# Mutating a nanobody against a Rhodobacterales Hpt domain protein

The target was an Hpt domain protein from Rhodobacterales.

Target sequence: MIDWARVRELQDEIGADDFGEIVEVFMEEVEAAIGALPDADKGSELEELMHLIKGCAWNLGFRELGKLCAAGEAAAEAGNGGSVDIDAVMQAFEAAQKVFTEGLQEQRVA

Starting nanobody, numbered sequentially along the chain: QVQLVETGGGLVQAGGSLRLSCAASGNISGILLTGWFRQAPGKQRELVAAIAELGHTKYADSVKGRFTISRDNTKGSVYLQMNSLKPEDTAVYYCAAFALDENGDVSLYWGRGTQVTVSS

Co-folded model of the target and the binder:
């Protein structure tokens, strides 16, 4: 689920063209952080990556990804980083990215 | 709350250089991306450059090769090095931060701006 109210708020504040540029930077950040997950230790490195992905996700309105990463951050902090489902995080990002991209394009068809 | 203060603006001749600084204070631990925007008289505000936590950057086409954004992780300051300045770079330059607080609230914070004037 995408928080489209958050997305529109950000678009209105910075302008549609510049919003696209900012989205690209956040997407690059998330992709890099997700790519680092397999090699991260299950303690502080995982915690930091989950925190970063969570922040980017909530800024972009990616609610499910944000919730998964908040839970992953808490699990890593508590010493339970081995319980974090990395594949679920990757799938949530891919799903959110697809819905987000399609939703932005639909706004231009009208 | 995050507060942003820009410094380093001023008057410079075409071809010259300036270095802008953005100092952040308050609850800065949640800042994920800092950007520089500018607004010239009679124009819409536009993104100039952005830098994110892992170092990914973006530049407006009009400033590529002339401007460099960087971050001092020790001080948490973000800089915009502006070289080969042109009269069309004349604008108020604003620092902006995309941040997440401890409550999960997301915000976009703006500085007050610093004037850059490039004379021909």
């Amino acid at each position: 689920m995408i928080d489209w109210a958050r997305v529109r708020e950000l678009q209105d504040e910075i302008g549609a063209d510049d919003f696209g540029e900012i989205v690209e930077v956040f997407m690059e950040e998330v992709e890099a952080a997700i790519g680092a997950l397999p090699d991260a230790d299950k303690g502080s490195e995982l915690e930091e990556l989950m925190h970063l992905i969570k922040g980017c996700a909530w800024n972009l309105g990616f609610r499910e990804l944000g919730k998964l990463c908040a839970a992953g951050e808490a699990a890593a902090e508590a010493g339970n980083g081995g319980s974090v489902d990395i594949d679920a995080v990757m799938q949530a990002f891919e799903a959110a990215q697809k819905v987000f991209t399609e939703g932005l394009q639909e706004q231009r068809v009208a | 709350q995050v507060q942003l203060v820009e410094t380093g603006g001023g008057l410079v001749q075409a071809g010259g250089s300036l270095r802008l600084s953005c100092a952040a204070s308050g609850n800065i631990s949640g800042i994920l991306l800092t950007g520089w925007f500018r607004q010239a008289p009679g124009k819409q505000r536009e993104l100039v450059a952005a830098i994110a936590e892992l170092g990914h950057t973006k530049y407006a086409d009009s400033v590529k090769g002339r401007f460099t954004i960087s971050r001092d992780n020790t001080k948490g300051s973000v800089y915009l090095q502006m070289n080969s300045l042109k009269p069309e770079d004349t604008a108020v330059y604003y620092c902006a931060a995309f941040a997440l607080d401890e409550n999960g609230d997301v915000s976009l914070y703006w500085g007050r701006g610093t004037q850059v004037t490039v004379s021909s």

All structures and binding outcomes here were computed from models of the complex, not measured.

## Trial 1: V106Y

The binder's V106, in CDR3, packed against target R6, W58 and N59. Logged V106Y. Predicted affinity for the target: maintained. Tyrosine kept R6 and N59 but traded W58 for L10, apparently an even exchange. The starting design remained the running best.

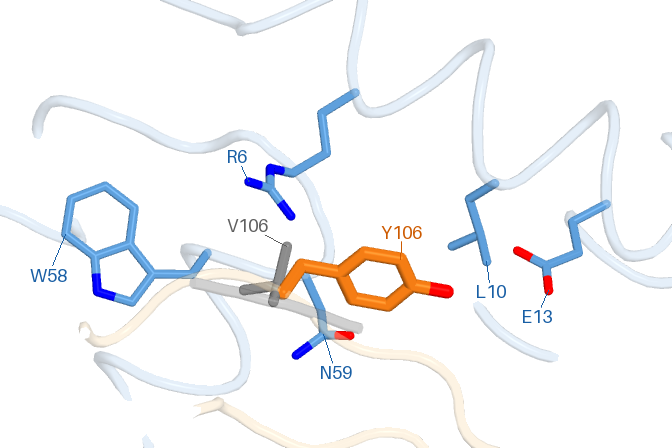
V106Y near target R6, L10, W58 and N59, with the old side chain gray, the new one orange and target residues blue. Here and below, any dashes link polar atoms that lie close in one sampled model; only those that persist from model to model count as bonds in the text.

## Trial 2: G55S and F98G

In the binder, G55 of CDR2 grazed target E29, while F98 of CDR3 lay against target I22 and F26. Summary for G55S with F98G: a large predicted setback. Serine still grazed E29, glycine made no lasting contact, and binder W110 lost target I14. Removing the ring probably left a hydrophobic gap, though neither mutation was tested alone.

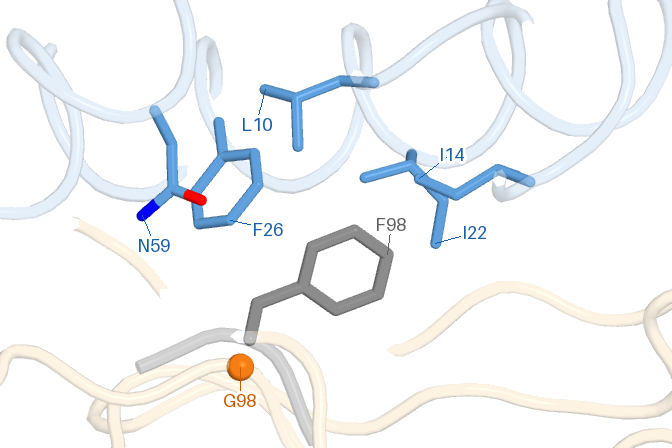
F98G near target I14, I22 and F26.

## Trial 3: L33F

The binder's L33, in CDR1, sat on a hydrophobic helical patch formed by target I22, V25 and F26. With L33F, predicted binding deteriorated sharply versus the running best. Phenylalanine reached the same residues, but contacts shifted elsewhere, with binder W110 losing target I14. The rigid ring may have fitted poorly and displaced its neighbors.

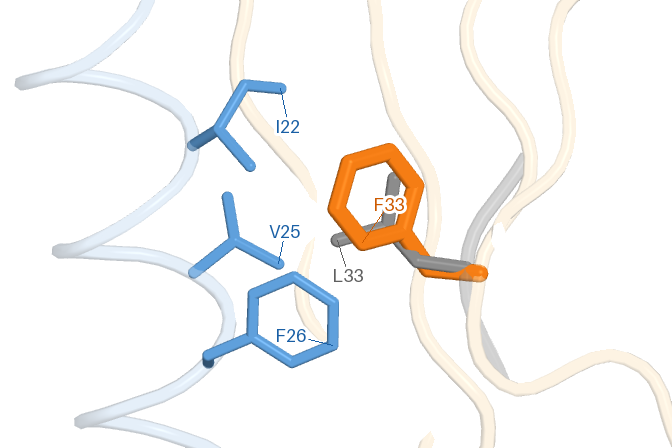
L33F beside target I22, V25 and F26.

## Trial 4: G30N

The binder's G30, in CDR1, had no persistent contact with the target. Logged G30N. Predicted affinity: improved. Asparagine brushed target H51, offering a polar partner and perhaps steadying the loop, although so light a contact explained little by itself. G30N was carried forward.

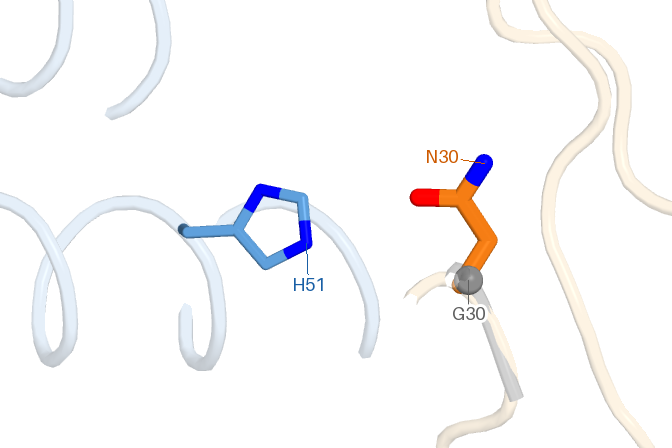
G30N beside target H51.

## Trial 5: F98V

In the new running best, the binder's F98 touched target I14, I22 and F26. Summary for F98V: a large predicted setback. Valine held only F26, suggesting that it was too short to span the patch. A hydrogen bond appeared between binder N30 and target H51 but did not compensate.

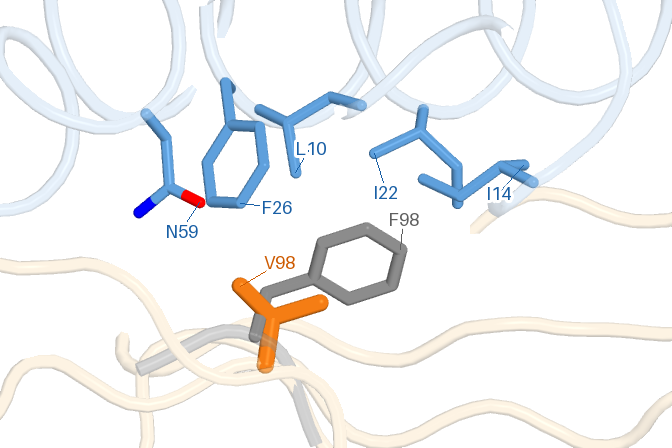
F98V near target I14, I22 and F26.

## Trial 6: F98M

Methionine was next to replace the binder's F98 against target I14, I22 and F26. With F98M, predicted binding deteriorated versus the running best. Methionine touched target L10 and F26 but missed both isoleucines. The loss was smaller than with valine, consistent with a longer chain replacing some of the ring's bulk.

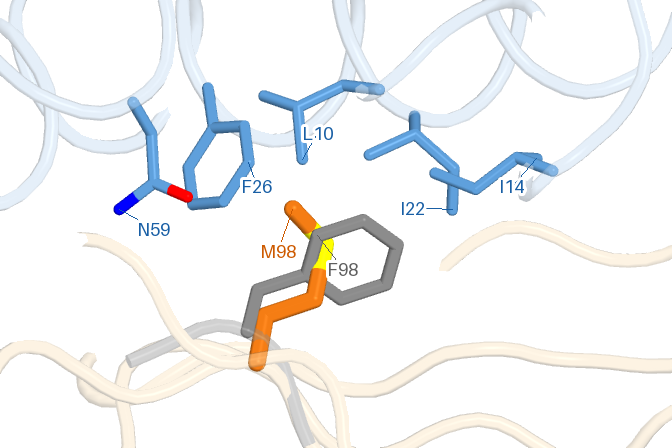
F98M near target L10, I14, I22 and F26.

## Trial 7: E53R and H56S

In the binder's CDR2, E53 packed against target L52 and hydrogen-bonded through its backbone to target E29. Binder H56 touched target E28 and also bonded to E29. Logged E53R with H56S. Predicted affinity: maintained. Arginine preserved both contacts, while serine kept the E29 bond and lost E28. The charge reversal was probably tolerated because a backbone bond needs no particular side chain. Neither mutation was kept.

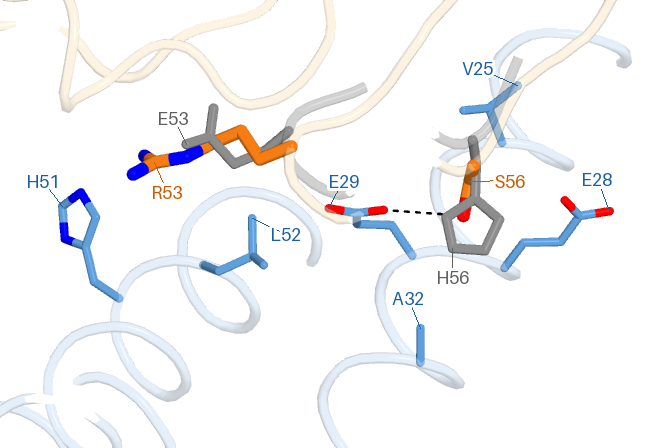
E53R and H56S near target E28, E29 and L52.

## Trial 8: S29P

The binder's S29, in CDR1, made only glancing contact with target H51. Summary for S29P: a neutral change in predicted binding. Proline lost that contact, while binder N30 gained a hydrogen bond to H51. The serine seemed to contribute little, and the running best stood.

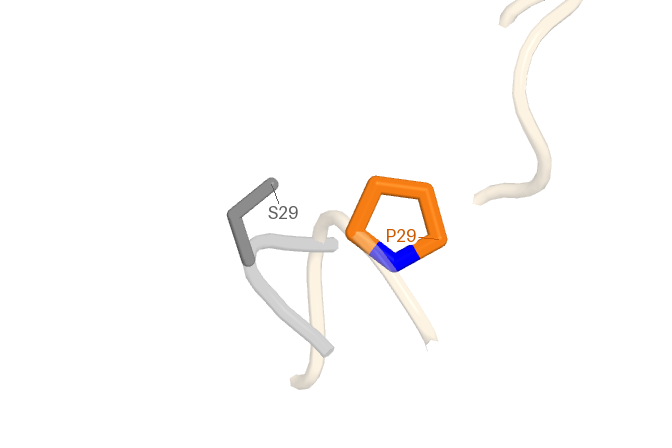
S29P, with the old binder overlaid on the new pose and no target residue close enough to draw.

## Trial 9: L54P

The binder's L54, in CDR2, packed against target E29, A32, A33 and L52, and its backbone hydrogen-bonded to E29. With L54P, predicted binding deteriorated sharply versus the running best. The complex could not be modeled reliably, so its contacts were uncertain. Proline lacks an amide hydrogen and restricts the backbone, either of which could have disrupted the hold on E29.

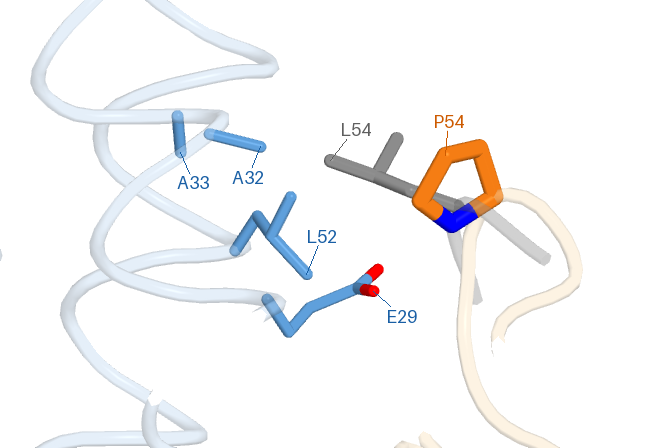
L54P near target E29, A32, A33 and L52.

## Trial 10: L33F

The binder's L33, still against target I22, V25 and F26, was changed to phenylalanine again, now alongside N30. Logged L33F. Predicted affinity: greatly worsened. This time the ring missed V25, and binder L54 lost target A33. The repeated loss strengthened the inference that a bulky ring fitted badly here.

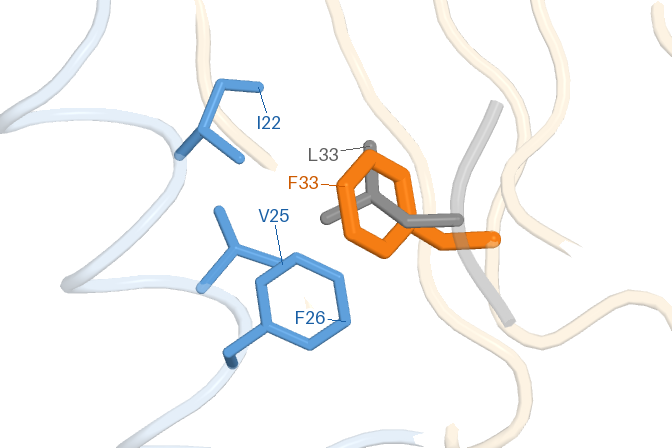
L33F beside target I22, V25 and F26, in the N30 background.

## Trial 11: L33I

Isoleucine then took the place of the binder's L33 on target I22, V25 and F26. Summary for L33I: a predicted improvement. All three contacts remained, and neighboring binder L32 gained target C56. With volume unchanged, a different shape may have let CDR1 settle more snugly. L33I was carried forward.

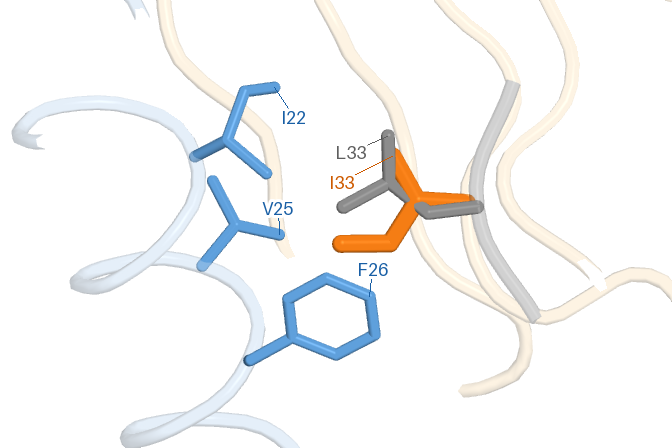
L33I beside target I22, V25 and F26.

## Trial 12: H56S

The binder's H56, which touched target E28 and hydrogen-bonded to E29, was now mutated alone. With H56S, predicted binding held steady versus the running best. Serine only skimmed target V25, E28 and E29, suggesting that the histidine's contacts were dispensable. The mutation was not kept.

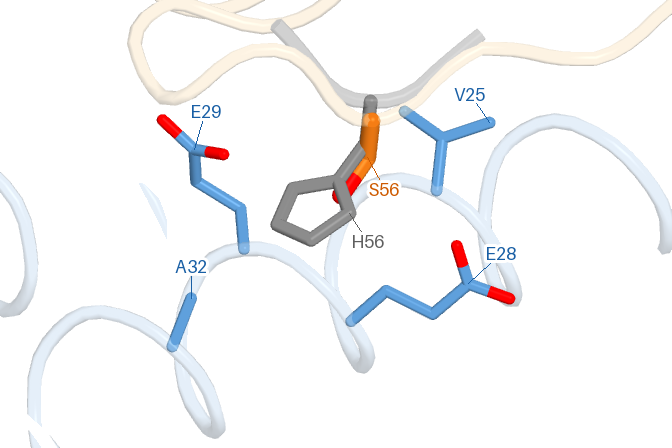
H56S near target V25, E28 and E29.

## Trial 13: F98W

The binder's F98 still bridged target I14, I22 and F26. Logged F98W. Predicted affinity: maintained. Tryptophan kept all three, added target L10 and hydrogen-bonded to target E13. However, binder I33, F37 and V106 lost target I22, I14 and L10, respectively. The larger ring seemed to gain contacts at its neighbors' expense, and phenylalanine stayed.

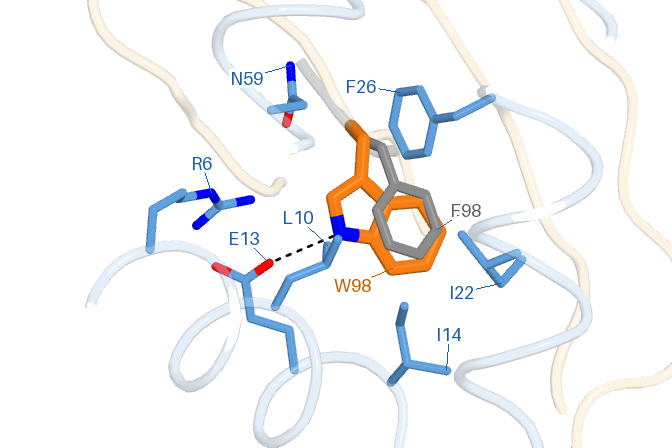
F98W among target L10, E13, I14, I22 and F26.

## Trial 14: I33M

The binder's I33 rested on target I22, V25 and F26. Summary for I33M: a neutral change in predicted binding. Methionine retained all three contacts, its flexible chain perhaps adapting where phenylalanine could not. The contacts did not explain why both isoleucine and methionine suited the site so well. Isoleucine stayed.

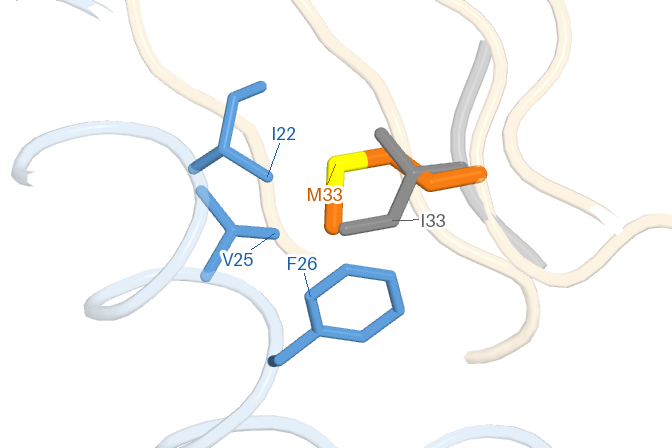
I33M beside target I22, V25 and F26.

## Trial 15: L32K and L54Y

The binder's L32, in CDR1, packed against target F26, L52, G55 and C56. Binder L54 touched target E29, A32, A33 and L52. With L32K and L54Y, predicted binding deteriorated sharply versus the running best.

Lysine kept only F26. Tyrosine retained its backbone bond to E29 but lost both alanines, and binder F98 lost target F26. New backbone bonds from binder G55 and H56 to E29 did not compensate. A charge on a nonpolar surface, an oversized ring, or both could have been responsible.

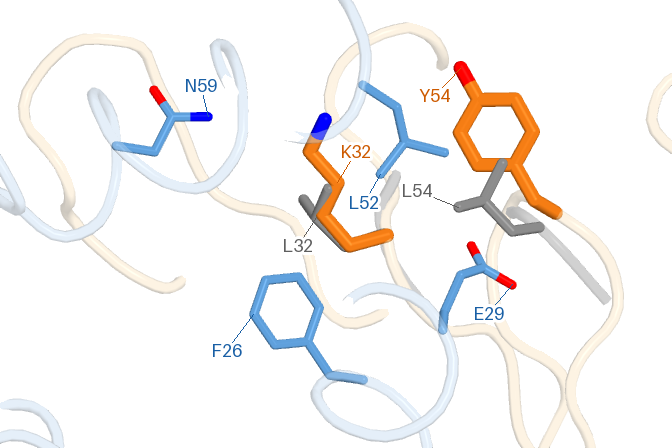
L32K and L54Y near target F26, E29 and L52, with the old binder overlaid on the new pose.

## Trial 16: A52G and G104P

The binder's A52, in CDR2, packed against target E29, and its G104, in CDR3, grazed target W58. Logged A52G with G104P. Predicted affinity: improved.

Glycine only brushed target V25 and E29, while the backbones of binder G55 and H56 gained hydrogen bonds to E29. Proline packed against W58. Removing a methyl may have made room around E29, and proline may have stiffened CDR3 while covering the tryptophan. Their contributions could not be separated, and both were carried forward.

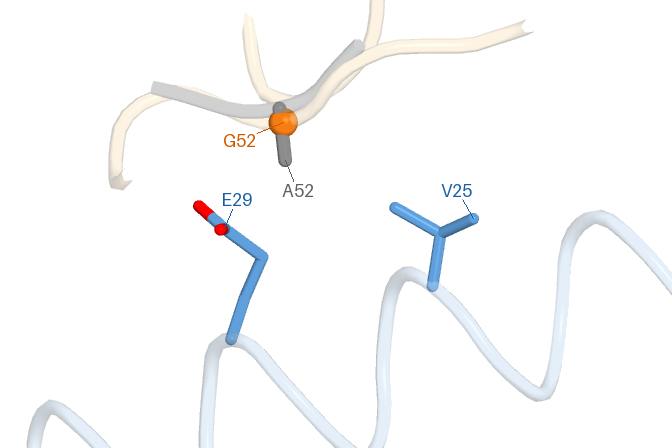
A52G near target V25 and E29.

## Trial 17: S29G

By now the binder's S29 made a backbone hydrogen bond to target H51. With S29G, predicted binding held steady versus the running best. Glycine only grazed H51, and binder L54 and K58 lost packing against target A32 and V25, respectively. As with proline, the position appeared tolerant. Serine stayed.

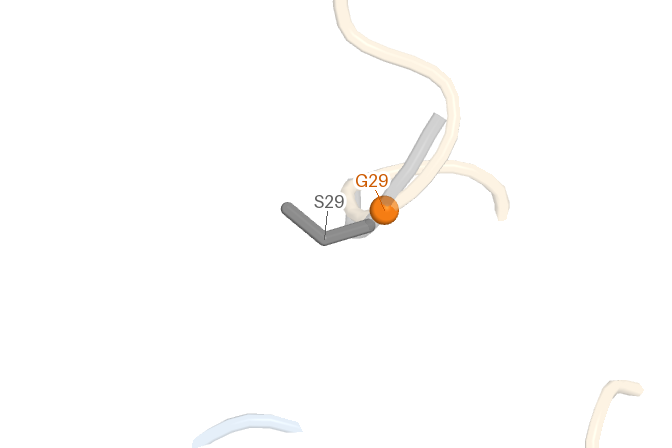
S29G, with no target residue close enough to draw.

## The overall best design

The best design came from trial 16 and carried G30N, L33I, A52G and G104P. It was predicted to bind far better than the start, with a confidently modeled interface.

Final sequence: QVQLVETGGGLVQAGGSLRLSCAASGNISNILITGWFRQAPGKQRELVAAIGELGHTKYADSVKGRFTISRDNTKGSVYLQMNSLKPEDTAVYYCAAFALDENPDVSLYWGRGTQVTVSS

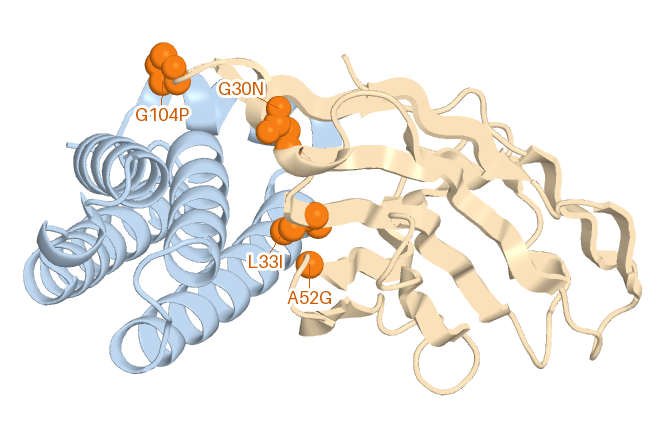
The final complex, with the target pale blue, the binder pale orange and side chains that differ from the start as orange spheres.

## What the predictions favored

The predictions favored close hydrophobic packing around target I14, I22, V25 and F26. Binder position 98 needed an aromatic ring, either phenylalanine or tryptophan, while position 33 did best with isoleucine or methionine. Leucines at binder positions 32 and 54 covered the adjoining surface around target L52.

Polar contacts flanked this core. Target E29 took backbone hydrogen bonds from binder residues 53 to 56, and asparagine at binder position 30 met target H51. Glycine at binder position 52 and proline at 104, against target W58, were favored as a pair. Binder K58 formed salt bridges with target E21 and E24, and framework residues F37, R45, L47 and W110 also made contact, but none of these was tested.

Binder positions 29, 53, 56 and 106 tolerated the substitutions tried. The predictions argued against smaller, nonaromatic residues at 98, phenylalanine at 33, proline at 54, and lysine at 32 combined with tyrosine at 54.